Scientist: How does an antibody grip a site that mixes a helix bearing histidines and a glutamate with a largely nonpolar loop whose backbone needs hydrogen-bond partners? The target is the tail terminator protein.

Its sequence is: MKPPDLHTLVAHHLAELLGVPVVSTRPEGETAPSKFVRIISTGGAGRYGRVFQGIQLTISSYAGSAATARDLAMQVDEAMNGLPVSPLPVSKVTGNTPSDDPDPQTDQARYSATYQLTTLIS

The starting Fv is: VH: QVQLVESGGGSVQPGRSLRLSCEASGFTFGINTMHWVRQPPGKGLEWVSSINNNGGETAYADSVKGRFTISRDNARNSLYLQMNSLRLEDTAFYYCAKLPYIHLYLDNVEDYWGQGTLVTVSS VL: QSVLTQPPSASGTPGQRVTISCSGSSSISDDVVFYWYQQLPGTAPKLLIYRDNKRPSGVPDRFSGSRSGTSASLAISGLRSEDEADYYCAATSESNRYAWVFGTGTKVTVL

Predicted starting complex, target first:
């Protein structure tokens, strides 16, 4: 039984719920959105027992100012902590408080957090 | 093994009503915006309506606004289209679809269509 | 009222390049994003191009999309007999992301 693709499922969930673009790579060009969420799969604990898998996502919230990026990151944080009661197959979420993390290449305002998600492998 | 299965089509007289249903499986229905798209026999595609994941946002083509109502039941993985005050020009195959979501910038894209159900409006 | 106008037909011989235009009406907003669908006879439409110029997995690179303003174009290079189908452009936008419009459709014939 394959584990669910939580990266894609969480990205879609956030995009619909928050009404902002969700990306895997930073958008390029002058038409790129200034307010968006980036999701990177950064590992995880792997399989635990026969029925659980731990997956780690690093989620960065970009906006035009640090204050706006923080507000978006707090909305992301609430959505992530709500995953166990969502339609997604996530039983547990833990993560750190979103922190100020300006993009070193572009100096764009951004807040980031890392989340550990536990899913059932059925 | 994504499936979208439409039902509820049939023949009716103008002015009558029909309710279409779509049963979804093989993907996480409750997080997806869903659509109805129609195609008169031998003619082109026309987008009809959409509803977001929780039902909080809906959109309608001008040709059906005020007469059609889209709804969903996420517990049953079901999408509905209530069609009132039917007209001859509403005759079409009606597709249930998950179209690409413009806010999702991932390496892959999902696009799923049912087989369609025929609605015929005739005197 | 938003309209996407396509030529009703296009044709070519095997190996040729065929292009299909998609012209947005004056009511099409500037922030639209274009999609292209192929419909083989008796089947549901299949996505060929998304976000103006990107191909889904499994779509051959001989299909390509481009846009200029509120107009889009689909190119089919190396035309094959299996490409004989109806082709539709479609659009949605950031500012009106739940609403879509489909083009009038183009029947491609392989001679």
């Amino acid at each position: 039984m394959k584990p669910p693709d939580l990266h894609t499922l969480v990205a879609h969930h956030l995009a619909e719920l928050l009404g902002v673009p969700v990306v895997s790579t930073r958008p390029e060009g002058e038409t790129a959105p200034s307010k968006f969420v980036r999701i990177i799969s950064t590992g995880g604990a792997g399989r635990y027992g026969r029925v659980f898998q731990g997956i780690q996502l690093t989620i960065s919230s970009y906006a035009g100012s640090a204050a706006t990026a923080r507000d978006l990151a707090m909305q992301v944080d609430e959505a992530m902590n709500g995953l166990p009661v969502s339609p997604l197959p996530v039983s547990k979420v833990t993560g750190n408080t979103p922190s100020d993390d300006p993009d070193p290449q572009t100096d764009q305002a951004r807040y980031s957090a890392t989340y550990q998600l536990t899913t059932l492998i059925s | 093994q994504v499936q979208l299965v439409e039902s509820g089509g049939g023949s009716v007289q103008p002015g009558r009503s029909l309710r279409l249903s779509c049963e979804a499986s093989g993907f996480t229905f409750g997080i997806n915006t869903m659509h109805w798209v129609r195609q008169p026999p031998g003619k082109g595609l026309e987008w009809v309506s959409s509803i977001n994941n929780n039902g909080g946002e809906t959109a309608y083509a001008d040709s059906v606004k005020g007469r059609f109502t889209i709804s969903r039941d996420n517990a049953r993985n079901s999408l509905y289209l209530q069609m009132n005050s039917l007209r001859l020009e509403d005759t079409a195959f009606y597709y249930c679809a998950k179209l690409p979501y413009i806010h999702l910038y991932l390496d892959n894209v999902e696009d799923y269509w049912g087989q369609g159900t025929l609605v015929t409006v005739s005197s | 009222q938003s309209v996407l106008t396509q030529p009703p037909s296009a044709s070519g011989t095997p190996g040729q390049r065929v292009t299909i235009s998609c012209s947005g009406s004056s009511s099409i907003s500037d922030d639209v994003v274009f999609y292209w669908y192929q419909q083989l006879p008796g089947t549901a439409p299949k996505l060929l191009i998304y976000r103006d110029n990107k191909r889904p997995s499994g779509v051959p690179d001989r299909f390509s999309g481009s846009r200029s303003g509120t107009s889009a174009s689909l190119a089919i290079s190396g035309l094959r007999s299996e490409d004989e189908a109806d082709y539709y452009c479609a659009a949605t936008s950031e500012s009106n992301r739940y609403a879509w419009v489909f083009g009038t459709g183009t029947k491609v014939t392989v001679l």

Colleague: Every structure and binding effect here is a model prediction, not an experimental result. Numbering runs sequentially along each chain rather than following an antibody scheme. Each candidate is compared with the reference, the best design so far.

Scientist: Take heavy-chain Y101W, L104A and N108H, in CDR-H3. Y101 rests against target A15 and E16, L104 against target A11 and H12, and N108 grazes target T8. What happens?

Colleague: Predicted affinity decreases sharply, and no reliable binding pose emerges. Alanine may leave a gap over the helix, and tryptophan may crowd it, but this candidate cannot separate the effects.

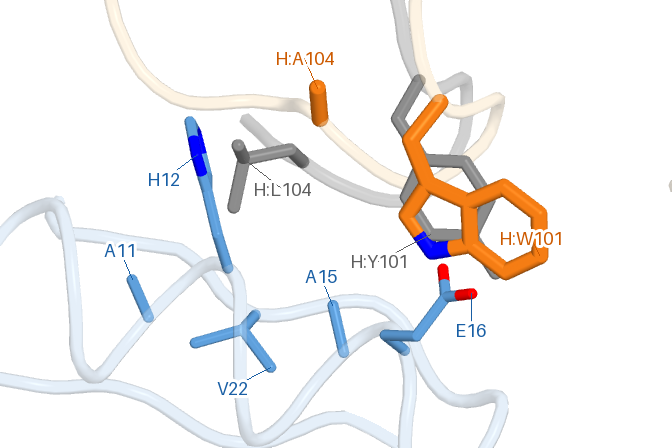
Heavy-chain Y101W and L104A, with old side chains gray, new ones orange, and target A11, H12, A15 and E16 blue. In every panel, a dashed line is a polar contact in that particular model; the description keeps to bonds found in a majority of the models.

Scientist: What about heavy-chain Y101F alone, removing the hydroxyl from the ring beside target A15 and E16?

Colleague: Predicted binding is about the same, so the reference stays. Phenylalanine covers the same residues, suggesting the hydroxyl is dispensable. Elsewhere, heavy-chain T28 loses contact with target P87, and heavy-chain Y105 loses its backbone hydrogen bond with target S24.

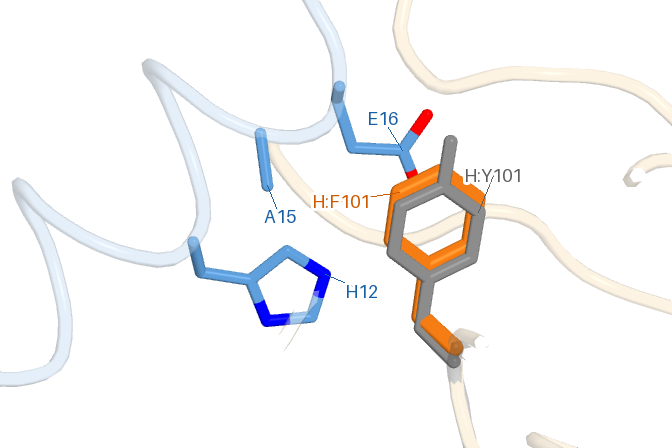
Heavy-chain Y101F beside target H12, A15 and E16.

Scientist: And heavy-chain Y101W alone, enlarging that same ring?

Colleague: It is predicted to bind worse. There is no dependable pose to inspect, but the spot plausibly fits a single ring better than a bulky indole.

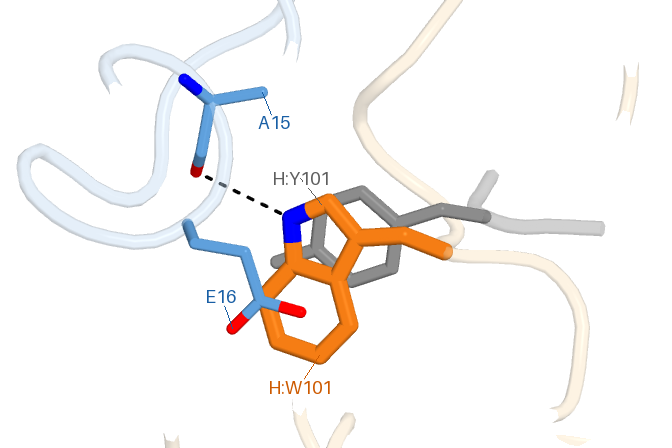
Heavy-chain Y101W with target A15 and E16.

Scientist: Consider heavy-chain G30R and Y105N. G30, in CDR-H1, brushes target P87. Y105 lies against target P21 and V23, and its backbone hydrogen-bonds with those of target V22 and S24.

Colleague: The calculation strongly disfavors the pair and cannot place the antibody with confidence. Asparagine may give up nonpolar packing, or arginine may not fit where glycine does.

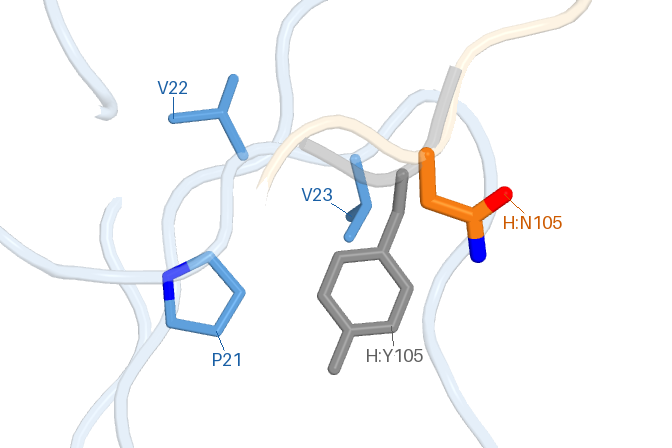
Heavy-chain Y105N near target P21, V22 and V23.

Scientist: Suppose heavy-chain Y101F comes with Y105I and L106I. The tyrosines contact the helix and loop as before, while L106 meets target T8 and A11.

Colleague: Predicted affinity increases, and this becomes the reference. F101 retains target A15 and E16. I105 keeps the backbone pairing and touches target V23 but no longer P21, and I106 touches target T8. Beta-branched isoleucine may favor the extended backbone that this pairing needs. Y101F alone is neutral, which points toward the isoleucines, though neither is isolated.

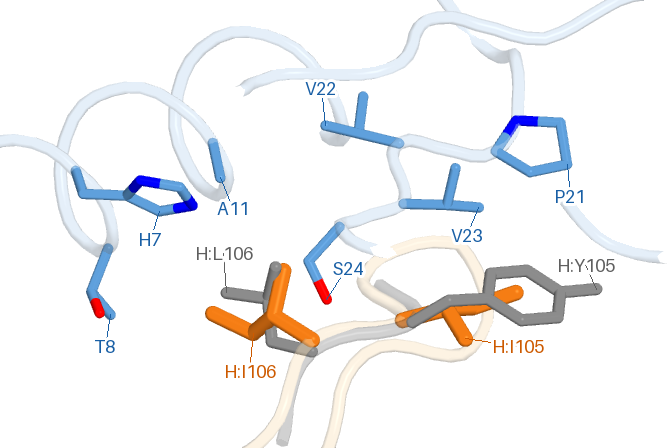
Heavy-chain Y105I and L106I among target T8, A11, P21, V22, V23 and S24.

Scientist: From there, what of heavy-chain G30S, N32T and F101V? G30 skims target P87, N32 hydrogen-bonds to target H12, and F101 covers target A15 and E16.

Colleague: This candidate is expected to be a weaker binder. S30 settles against target P87, but T32 meets target H12 without the hydrogen bond, and V101 shifts to that histidine too. The contact of heavy-chain T28 with target P87 and the bond of heavy-chain I105 with target S24 disappear. Losing the ring or the asparagine's bond could account for the result.

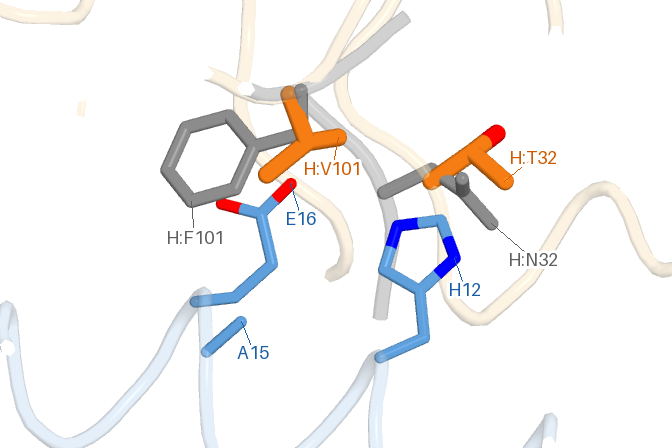
Heavy-chain F101V and N32T beside target H12, A15 and E16.

Scientist: How about heavy-chain T28P, I31L and N108D? T28 leans on target P87, I31 nestles among target H12, H13, P87 and L88, and N108 scarcely reaches target D5 and T8.

Colleague: Predicted affinity decreases. P28 and D108 make no lasting contact, while L31 meets target L9 and L88 and bonds through its backbone to target H12. Target E16 gains a hydrogen bond from light-chain Y98 but loses the one from the heavy-chain T33 backbone. CDR-H1 may sit less well, though no single mutation can be blamed.

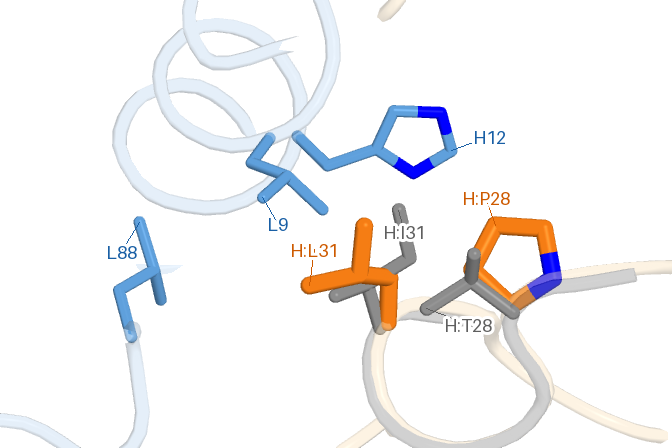
Heavy-chain I31L and T28P near target L9, H12 and L88, with the old binder overlaid on the new pose.

Scientist: And heavy-chain N53T with E110D? N53, in CDR-H2, just reaches target E16, and E110 has no persistent target contact.

Colleague: The pair is predicted to bind better, and both mutations carry forward. T53 presses against target E16, D110 still makes no steady contact, and the heavy-chain I31 backbone gains a hydrogen bond to target H12. Threonine's methyl may suit the glutamate's carbon stem, but an indirect effect of D110 is also possible.

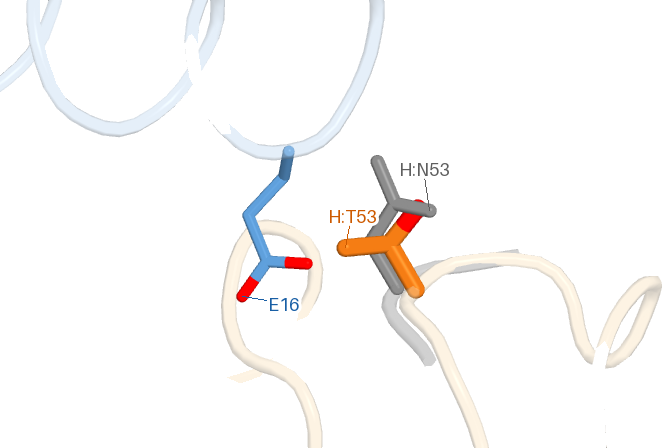
Heavy-chain N53T next to target E16.

Scientist: Heavy-chain H103 lies over target G19, V20 and P21, pairing backbones with target V22. What does H103L do?

Colleague: The calculation favors it, making it the reference. Leucine keeps the same contacts, although the heavy-chain I31 backbone bond to target H12 goes. An aliphatic side chain probably matches this nonpolar patch better than polar imidazole.

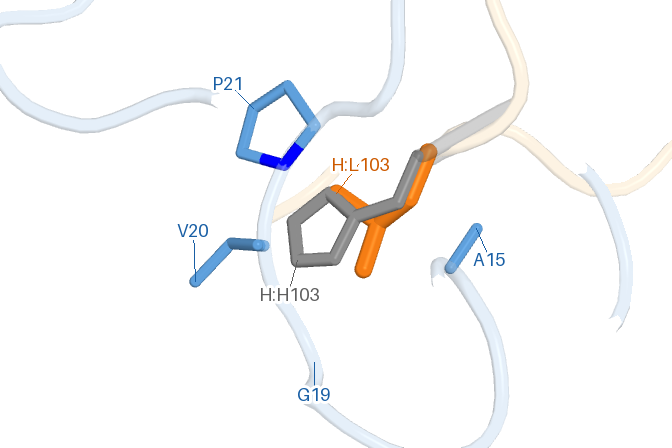
Heavy-chain H103L over target A15, G19, V20 and P21.

Scientist: What if heavy-chain T53R replaces the threonine resting on target E16?

Colleague: Predicted affinity is essentially unchanged, so threonine stays. Arginine still contacts target E16 and hydrogen-bonds to both the backbone and side chain of target H13. The cost of desolvating and ordering it may cancel those gains.

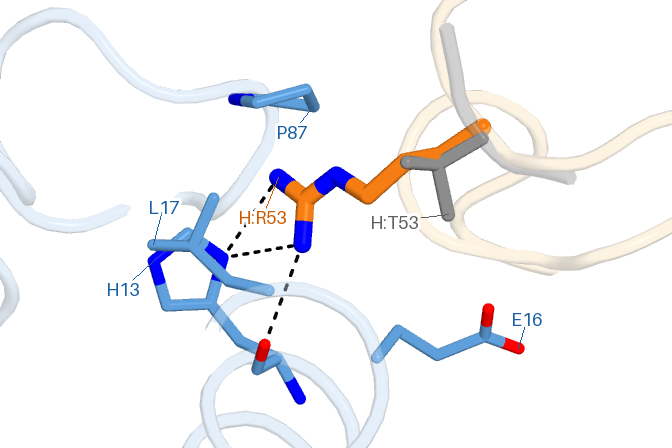
Heavy-chain T53R with target H13, E16, L17 and P87.

Scientist: And heavy-chain L103M, where leucine covers target G19, V20 and P21?

Colleague: That is expected to be a weaker binder. Methionine preserves the packing and backbone bond, and heavy-chain L104 even gains target A15, so the contacts don't explain it. Perhaps the more flexible side chain costs more to hold still.

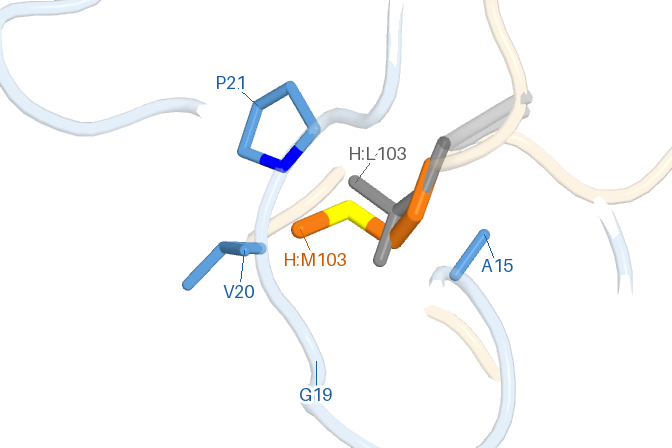
Heavy-chain L103M beside target A15, G19, V20 and P21.

Scientist: Heavy-chain I106 sits against target T8. How does I106F fare?

Colleague: It is predicted to bind about equally well, and isoleucine remains. The ring reaches target H7, T8, A11, V22, V23, S24 and I39, but wider contact brings no computed advantage, possibly because fitting the ring carries its own cost.

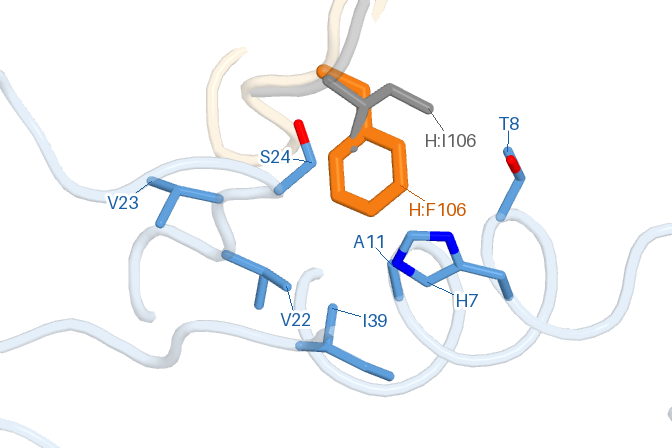
Heavy-chain I106F among target H7, T8, A11, V22, V23, S24 and I39.

Scientist: What about heavy-chain K98N? The lysine only grazes target H12.

Colleague: The calculation shows no real preference, so the reference holds. N98 has no stable contact, while heavy-chain N108 picks up target T8. The lysine's charge seems to matter little here.

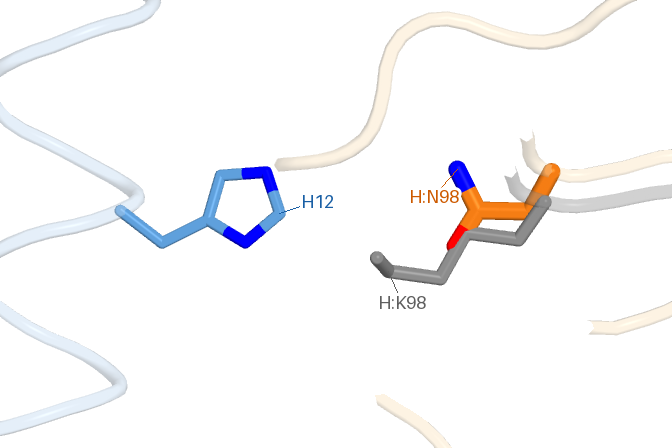
Heavy-chain K98N and target H12.

Scientist: Consider heavy-chain T28L, L103T and L104Q. T28 contacts target P87, L103 covers target G19 through P21, and L104 lies on target A11 and H12.

Colleague: This candidate is predicted to bind far worse, with no trustworthy pose. Making both leucines polar probably undermines the nonpolar packing, although T28L may contribute.

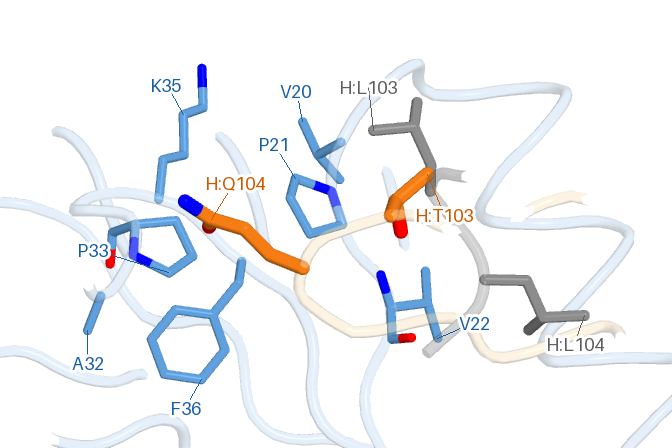
Heavy-chain L104Q and L103T overlaid on the earlier design's pose, with target V20, P21, V22, A32, P33, K35 and F36.

Scientist: Which design comes out best overall?

Colleague: The one carrying heavy-chain N53T, Y101F, H103L, Y105I, L106I and E110D. It is predicted to bind far better than the start, with a confidently modelled interface.

Its sequence is: VH: QVQLVESGGGSVQPGRSLRLSCEASGFTFGINTMHWVRQPPGKGLEWVSSINTNGGETAYADSVKGRFTISRDNARNSLYLQMNSLRLEDTAFYYCAKLPFILLIIDNVDDYWGQGTLVTVSS VL: QSVLTQPPSASGTPGQRVTISCSGSSSISDDVVFYWYQQLPGTAPKLLIYRDNKRPSGVPDRFSGSRSGTSASLAISGLRSEDEADYYCAATSESNRYAWVFGTGTKVTVL

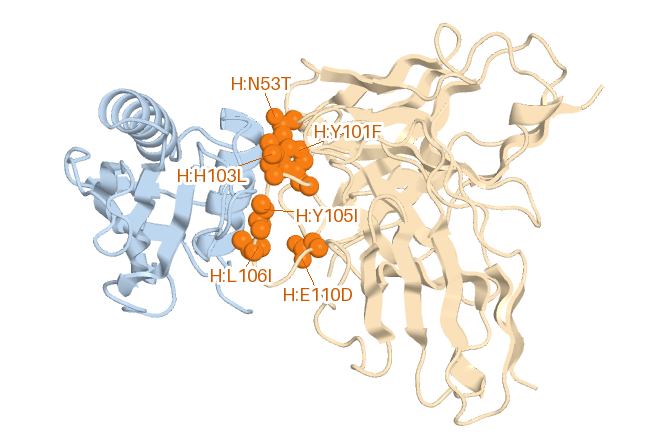
The whole final complex, with the target pale blue, the binder pale orange, and side chains that differ from the start as orange spheres.

Scientist: So what does this target want from a binder?

Colleague: The predictions favor a nonpolar CDR-H3 whose backbone pairs with target V22 and S24 through heavy-chain positions 103 and 105. On the heavy chain, that means a single aromatic ring at 101, leucine at 103 and 104, isoleucine at 105, and isoleucine or phenylalanine at 106. Around that core, the favored design keeps heavy-chain T28 and I31 against target P87, heavy-chain N32 and T33 hydrogen-bonded to target H12 and E16 respectively, and heavy-chain T53 against that glutamate.

The calculations argue against tryptophan at heavy-chain 101, and against histidine or methionine at 103. Less certainly, since those mutations come in groups, they disfavor shrinking 101 or 104, making 103 through 105 polar, and remodelling CDR-H1. Extra contacts alone do not reliably raise predicted affinity.